# An antibody meets a fibronectin type-III domain

Our target is a fibronectin type-III domain-containing protein from Micromonospora, possibly just one domain of it. The site we are looking at spans several strands and their neighbouring loops, including both ends of the sequence.

Target: MSLRDNRENIALRWTYPAGASGPVVLAGAPSGRQPNAFETLPAGTTSFLVHGLDRTNDYCFTVAVVWSADTVGRSRQVCTRRR

Starting antibody Fv: VH: EVQLVESGGGLVQPGGSLRLSCAASGFTFSDYWMNWVRQAPGKGLEWVGYIFDKKLGGTTHYAESVKGRFTISRDDSKNSLYLQMNSLKTEDTAVYYCAREEQIEDGFGDFSWSLDPWGQGTTVTVSS VL: DIVMTQTPLSLSVTPGQPASISCKSSQSLVNLNGKTDLNWVLQKPGQSPQRLIYEVSNRFSGVPDRFSGSGSGTDFTLKISRVEAEDVGVYYCMQTSFPYTFGQGTKLEIK

Co-folded model of the target and the binder:
Amino acid sequence: MSLRDNRENIALRWTYPAGASGPVVLAGAPSGRQPNAFETLPAGTTSFLVHGLDRTNDYCFTVAVVWSADTVGRSRQVCTRRR
Amino acid sequence: EVQLVESGGGLVQPGGSLRLSCAASGFTFSDYWMNWVRQAPGKGLEWVGYIFDKKLGGTTHYAESVKGRFTISRDDSKNSLYLQMNSLKTEDTAVYYCAREEQIEDGFGDFSWSLDPWGQGTTVTVSS
Amino acid sequence: DIVMTQTPLSLSVTPGQPASISCKSSQSLVNLNGKTDLNWVLQKPGQSPQRLIYEVSNRFSGVPDRFSGSGSGTDFTLKISRVEAEDVGVYYCMQTSFPYTFGQGTKLEIK
């Protein structure tokens, strides 16, 4: 997963794995807090724009792709660097 | 062949308005972020702003020097990028280039960003 | 905003001799994905800007191998091992962490 911080918003981009068919789940939180799922996106989605964040805080994100009822693929965590 | 061609430049008085166009060909325009960059006479390059693709809502971002006066838009059905310039000042006198945002992925799914290609530019002169 | 500072601002070089251009940024250009957002752009006389190097050291297709980029963090260098007449123009470093900014430019001339 890759991140572009535009200050007012954050553009997230990822690859959707070949062979997956499930939804995409975005999780995030302010840096140092436990991440929570905040968005579920249709299968095949590869980008998302995050709005409404405090410009002075850092945030960390992960993306997960649901392969099956018992199988989820997760990205590494990527954080902003605002400080 | 990827090509960008700017048009719509001219002479305008301070406080006036002008609309620039950038015609794109040779690539899937709707998939790309697009930029405007300007160059004042005898000066260096200055980024004006960019516009995202439609999947990210076509969201626009601007340099502080033009924010509130300039509006970037796109028409994907016409493969065209636009710059609406209002409340023009003499310091807006420049050659205006459009440039495509190139997202260069490494083999590990990480990206770096560049501008490629650039158009030939169109000249805007703001003078009494 | 990240300030990009180029030195020298002007350079006169005898053909066949090396040239070196420095670019310093006011903040690290390592982006949030671990890549470094430093590009070099060349503007030849009477032409629009053209791509030269992306991510510090990677030449775009068609760029001669006498051009090389190096550096890390905040300090970057563009080198031309043997300057040719076709290399005249203004060289800009550019950073692509938002908002985008350019160095002042370095004019390369042949003596």

Every structure and binding effect here is computed, not measured. Numbering runs sequentially along each chain; antibody residues are marked heavy or light, and the rest are the target's. Each candidate is built from, and compared with, the best design so far, which we call the template.

## The light loops and the target's ends

We begin with light N33→L and light F98→Y. Predicted binding is greatly reduced. In the template, light N33 hydrogen-bonds to the L3 backbone and light F98 rests against N6. Leucine's side chain cannot make that bond, but the candidate has no reliable placement, so the cause stays open.

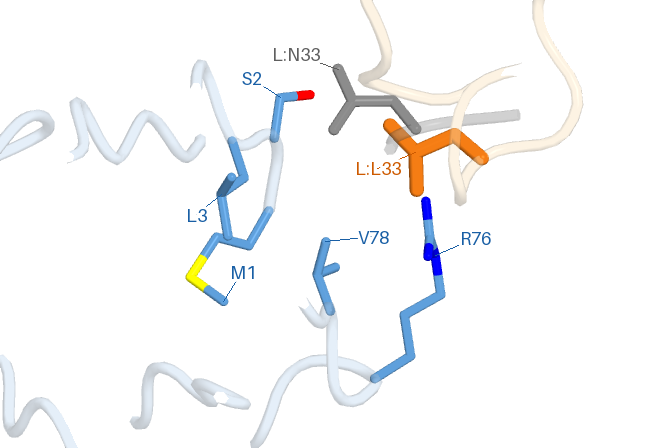
Light N33→L overlaid on the template's pose near S2 and L3, with the old side chain gray, the new one orange and target residues blue. Each close-up shows one of several predicted models, with close polar atoms joined by dashes; the description keeps to bonds found in a majority of the models.

Next come light L32→S and light S97→R, and predicted binding is improved. The serine gives up leucine's packing against T80 and R81 but hydrogen-bonds to the C79 backbone. The arginine reaches the R81 backbone, where light S97 had no lasting contact. Exposed backbone plausibly suits these polar partners. We carry both mutations forward.

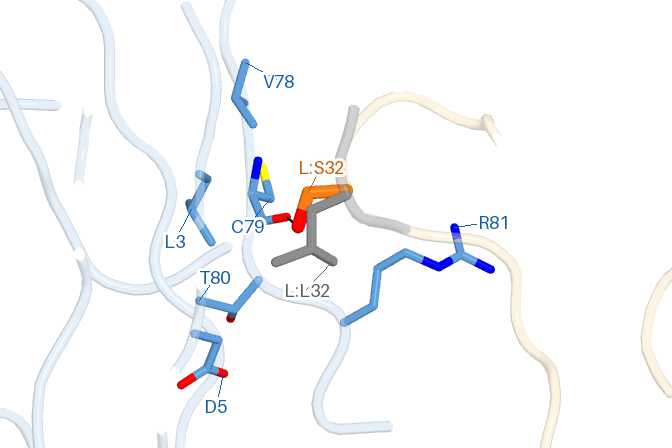
Light L32→S beside L3, C79, T80 and R81.

With light N33→W and light P99→W, the candidate is far less likely to bind, by the model. Light N33 only brushes the surface around S2 and V78, and light P99 grazes R7. No trustworthy complex emerges; perhaps the tryptophans lack room, or the loop needs its proline.

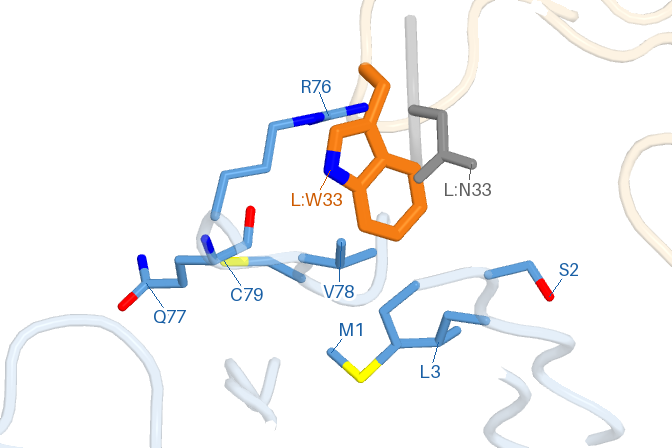
Light N33→W overlaid on the template's pose near S2, R76 and V78.

Now take light S32→I and light R97→N. Predicted binding is reduced. Isoleucine packs against L3, T80 and R81 as leucine did, while asparagine finds no steady partner. These positions lose their hydrogen bonds to the target's backbone, which supports the idea that those bonds help.

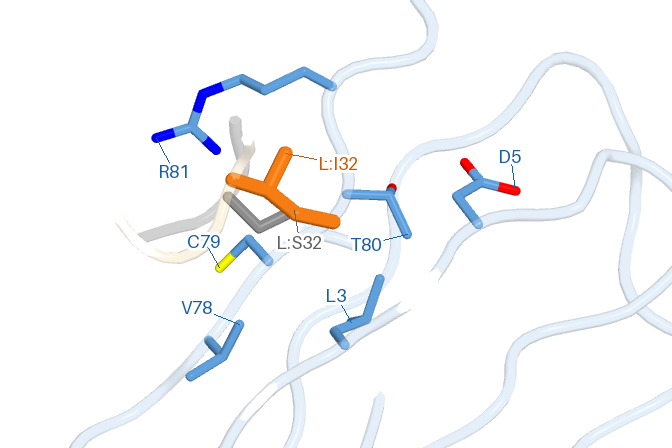
Light S32→I beside L3, C79, T80 and R81.

## The strand face and the region around R4

Heavy W33→I with heavy F52→N is inferior by the score. The original rings together cover R4, N6, A11, R13 and L49. Their replacements engage only R13, isoleucine by packing and asparagine by a hydrogen bond. The lost coverage probably outweighs that new bond.

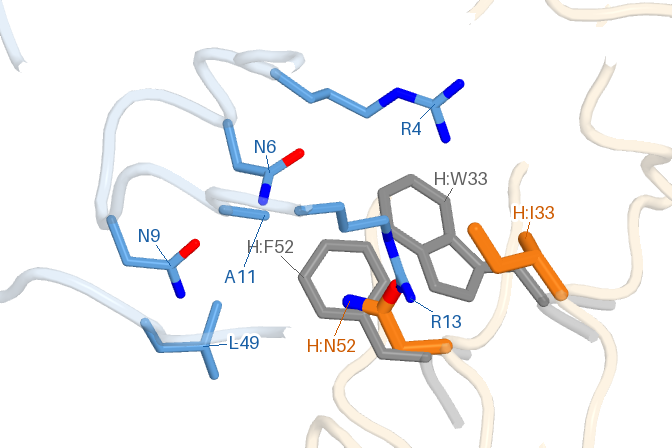
Heavy W33→I and heavy F52→N among R4, A11, R13 and L49.

What about heavy F52→S with heavy Q103→E? Predicted binding falls sharply. In the template, heavy F52 lies against N6, A11 and L49, and heavy Q103 hydrogen-bonds to S2 and R13. Serine offers little hydrophobic surface, but without a dependable pose we cannot apportion the loss.

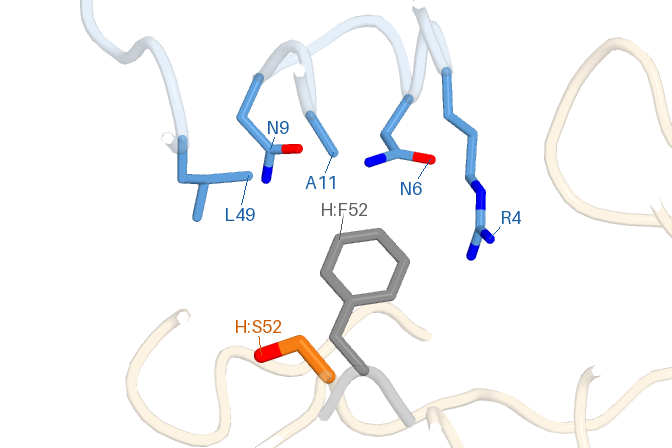
Heavy F52→S near N6, A11 and L49.

Heavy Y50→F and light Y100→F each remove a hydroxyl, and the candidate is predicted to bind more weakly. Both rings still touch the target, but heavy 50 loses its hydrogen bond to N6 and light 100 its bond to R4. At least one position seems to benefit from a polar group.

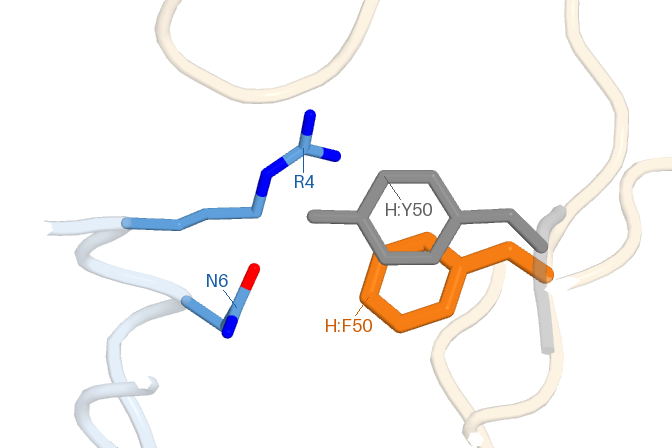
Heavy Y50→F beside R4 and N6.

Combining heavy L56→S with heavy W113→E makes binding much less likely, by the model. Heavy L56 normally covers R13 and the strand from S47 to L49, while heavy W113 lies against S2 and R4. The candidate cannot be placed with confidence, possibly because so much packing surface disappears.

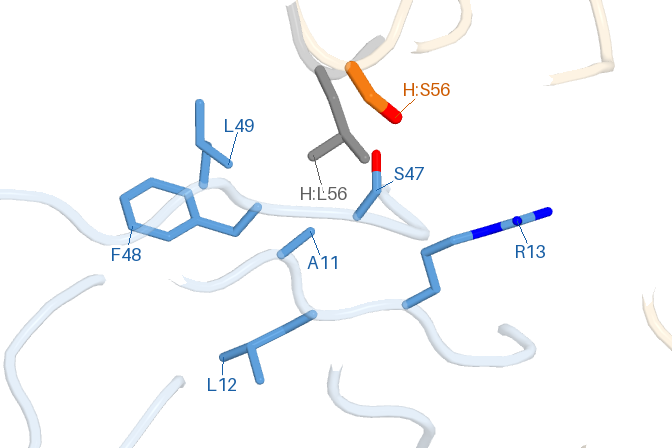
Heavy L56→S overlaid on the template's pose near S47, F48 and L49.

## Around the rim of the site

With heavy T59→V and heavy F111→T, predicted binding is essentially unchanged. Valine, shaped much like threonine, keeps the contact with L49. Heavy 111 goes from packing against M1 and S2 to skimming S2, so its ring appears dispensable here. We keep the existing template.

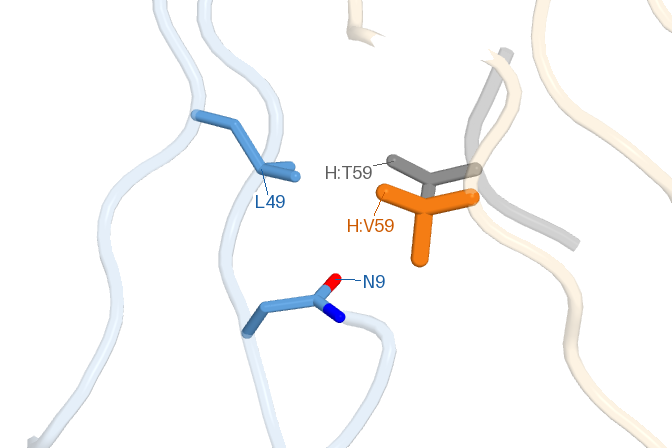
Heavy T59→V near N9 and L49.

The next candidate carries heavy W113→S and light N33→Q, and is inferior by the score. Serine hydrogen-bonds to R4 in place of tryptophan's broad contact with S2 and R4. Glutamine meets S2 more fully than asparagine did. These gains may be too small to replace the ring.

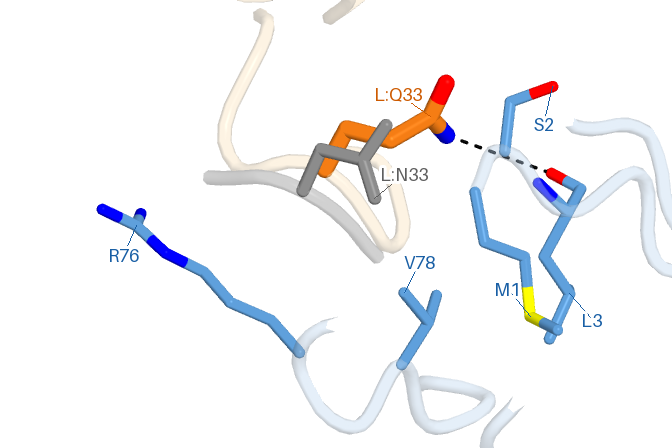
Light N33→Q near M1, S2 and V78.

Heavy K55→H plus heavy L56→Y reduces predicted binding. Heavy 55 is marginal before and after. The tyrosine keeps leucine's contact with S47 through L49, trades R13 for A11, and hydrogen-bonds to the L12 backbone. That hardly explains a loss, but heavy W33, heavy F111 and heavy W113 each shed some packing, suggesting that the larger ring shifts the fit.

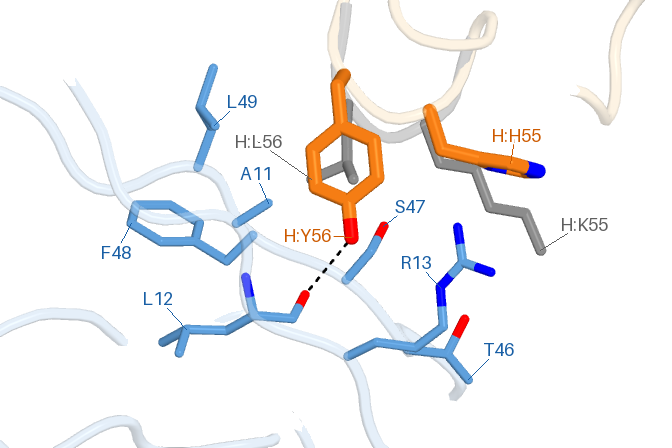
Heavy K55→H and heavy L56→Y near L12, S47, F48 and L49.

Heavy F111→M with the reversal light R97→S is predicted to bind more weakly. Methionine keeps S2 but leaves M1, and serine loses the bond to the R81 backbone. Since threonine seemed tolerated at heavy 111, the missing arginine is the likelier cause.

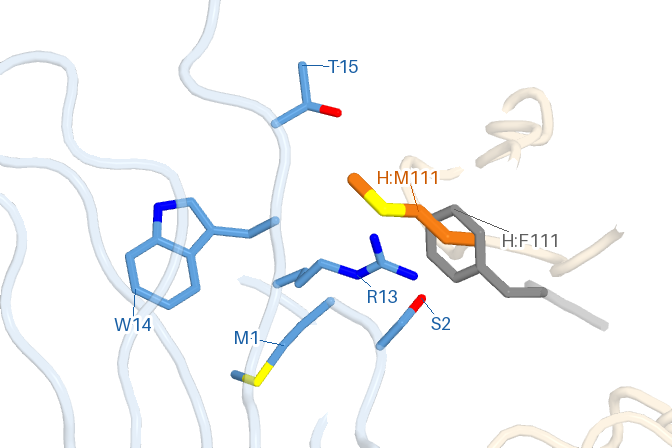
Heavy F111→M near M1, S2 and R13.

Pair heavy F52→N with light N33→S, and predicted binding is greatly reduced. In the template, the phenylalanine covers N6, A11 and L49, while light N33 sits lightly against M1, S2, R76 and V78. There is no reliable complex to inspect, but every candidate with a polar residue at heavy 52 has done poorly, which suggests a need for hydrophobic surface there.

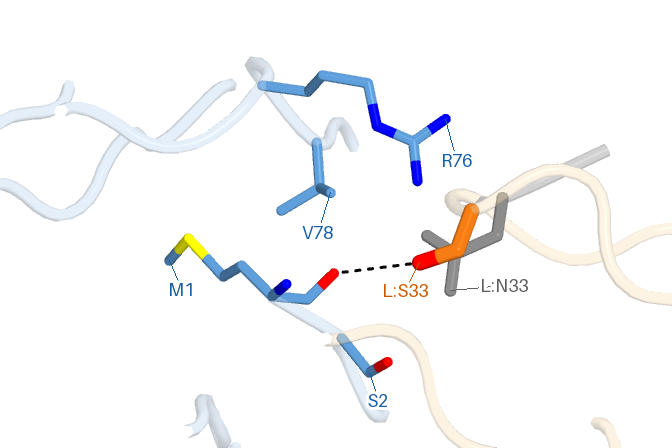
Light N33→S near M1, S2, R76 and V78.

Heavy T59→V returns, now with light F98→H, and predicted binding is reduced. Valine again sits against L49. Histidine retains phenylalanine's contact with N6 but loses R7. The earlier neutral result with this valine points toward the histidine, although neither is tested alone.

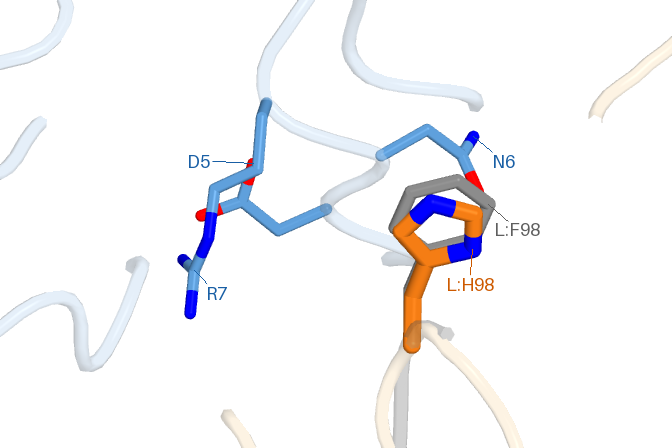
Light F98→H near D5, N6 and R7.

Light V30→D with light Y100→A is less likely to bind, by the model. Valine rests against R81, whereas aspartate hardly reaches it and forms no salt bridge despite its opposite charge. Alanine loses both the hydrogen bond and the packing that tyrosine gives R4. Either change could account for the decline.

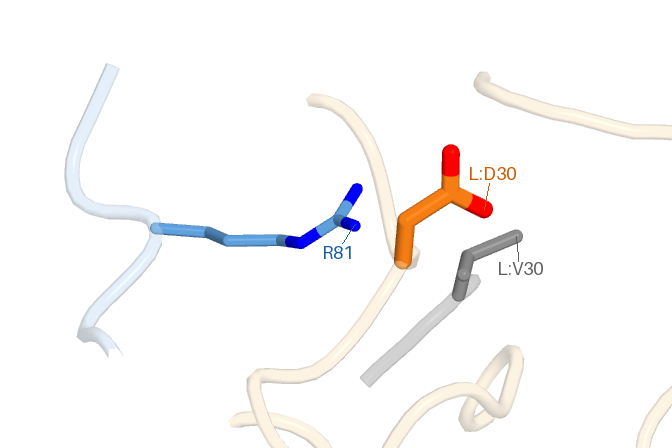
Light V30→D beside R81.

## The heavy loops at R4, L49 and R76

Now consider heavy Y50→D and heavy D110→Y. This candidate is predicted to bind much more tightly. Heavy 50 exchanges a hydrogen bond to N6 for a salt bridge with R4, which loses its bridge to heavy E101. Heavy 110 gives up its own salt bridge with R76 and only grazes the target. Elsewhere, heavy E105 meets T15, and heavy G109 bonds backbone to backbone with M1. A well-placed negative charge beside R4 is the more plausible source of the gain. Both mutations enter the template.

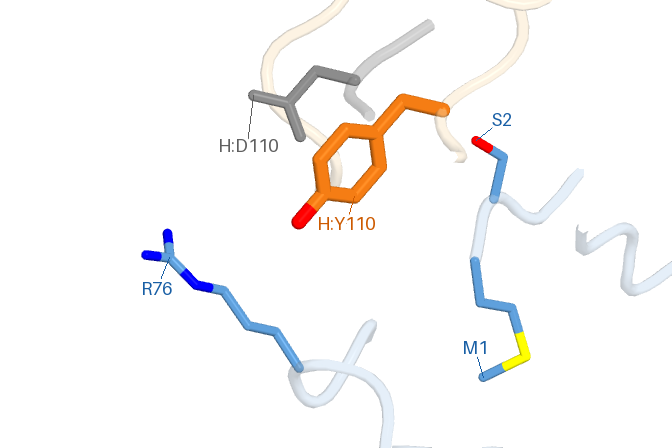
Heavy D110→Y near M1, S2 and R76.

The reversal heavy D50→Y, together with heavy F52→L, is far inferior by the score. Tyrosine returns to N6, and R4 pairs with heavy E101 again, which apparently does not make up for the bridge from heavy 50. Leucine keeps L49 but loses phenylalanine's contact with R4 and A11. The recent contacts of heavy E105 and heavy G109 also disappear.

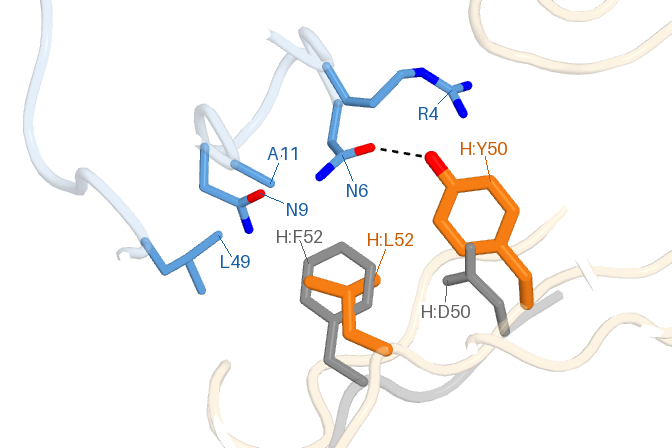
Heavy D50→Y and heavy F52→L among R4, N6, A11 and L49.

Heavy F52→L appears again, this time with heavy Y110→D, and predicted binding is improved. Leucine once more touches only L49, while aspartate restores the salt bridge with R76 and hydrogen-bonds to the M1 backbone. Leucine is evidently acceptable in this setting, so the previous loss probably comes mainly from removing heavy D50. We keep both mutations.

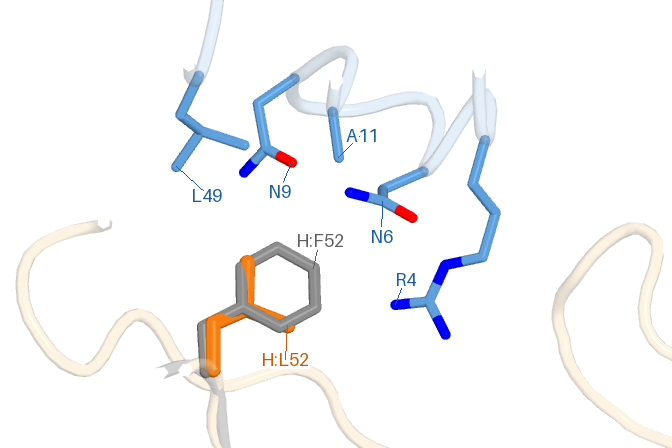
Heavy F52→L near R4, A11 and L49.

## The whole interface

That candidate is our best overall, and it is predicted to bind far more tightly than the starting antibody. It differs from the start by heavy Y50→D, heavy F52→L, light L32→S and light S97→R.

Final antibody Fv: VH: EVQLVESGGGLVQPGGSLRLSCAASGFTFSDYWMNWVRQAPGKGLEWVGDILDKKLGGTTHYAESVKGRFTISRDDSKNSLYLQMNSLKTEDTAVYYCAREEQIEDGFGDFSWSLDPWGQGTTVTVSS VL: DIVMTQTPLSLSVTPGQPASISCKSSQSLVNSNGKTDLNWVLQKPGQSPQRLIYEVSNRFSGVPDRFSGSGSGTDFTLKISRVEAEDVGVYYCMQTRFPYTFGQGTKLEIK

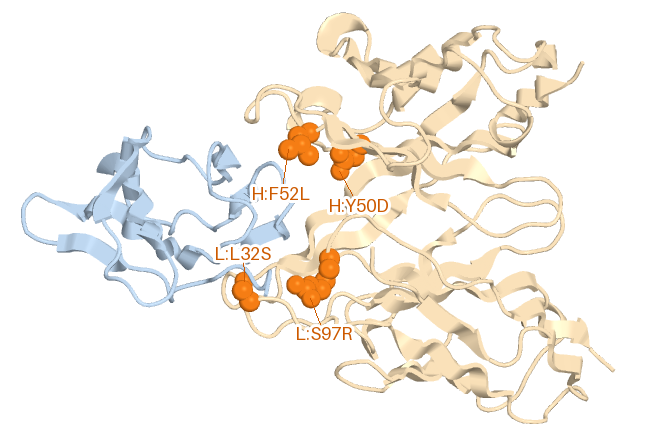
The final complex, with the target pale blue, the antibody pale orange and the side chains that differ from the start as orange spheres.

So what does this target want? The mutations come in pairs, so the roles of single positions are inferences. Most clearly, the predictions favor an aspartate at heavy 50 to pair with R4, with heavy W33, heavy W113 and light Y100 packing around that arginine. Near the target's far end, they favor side chains that bond to backbone, serine at light 32 for C79 and arginine at light 97 for R81, and probably an aspartate at heavy 110 for R76. On the strand face around L49, they favor hydrophobic residues: leucine or phenylalanine at heavy 52, and leucine at heavy 56. Heavy 59 and heavy 111 appear more forgiving.

The predictions argue against small polar residues at heavy 52 or heavy 56, and against stripping the rings from around R4. They also favor leaving light N33 and light F98 in place, since every candidate that replaces either is predicted to bind more weakly.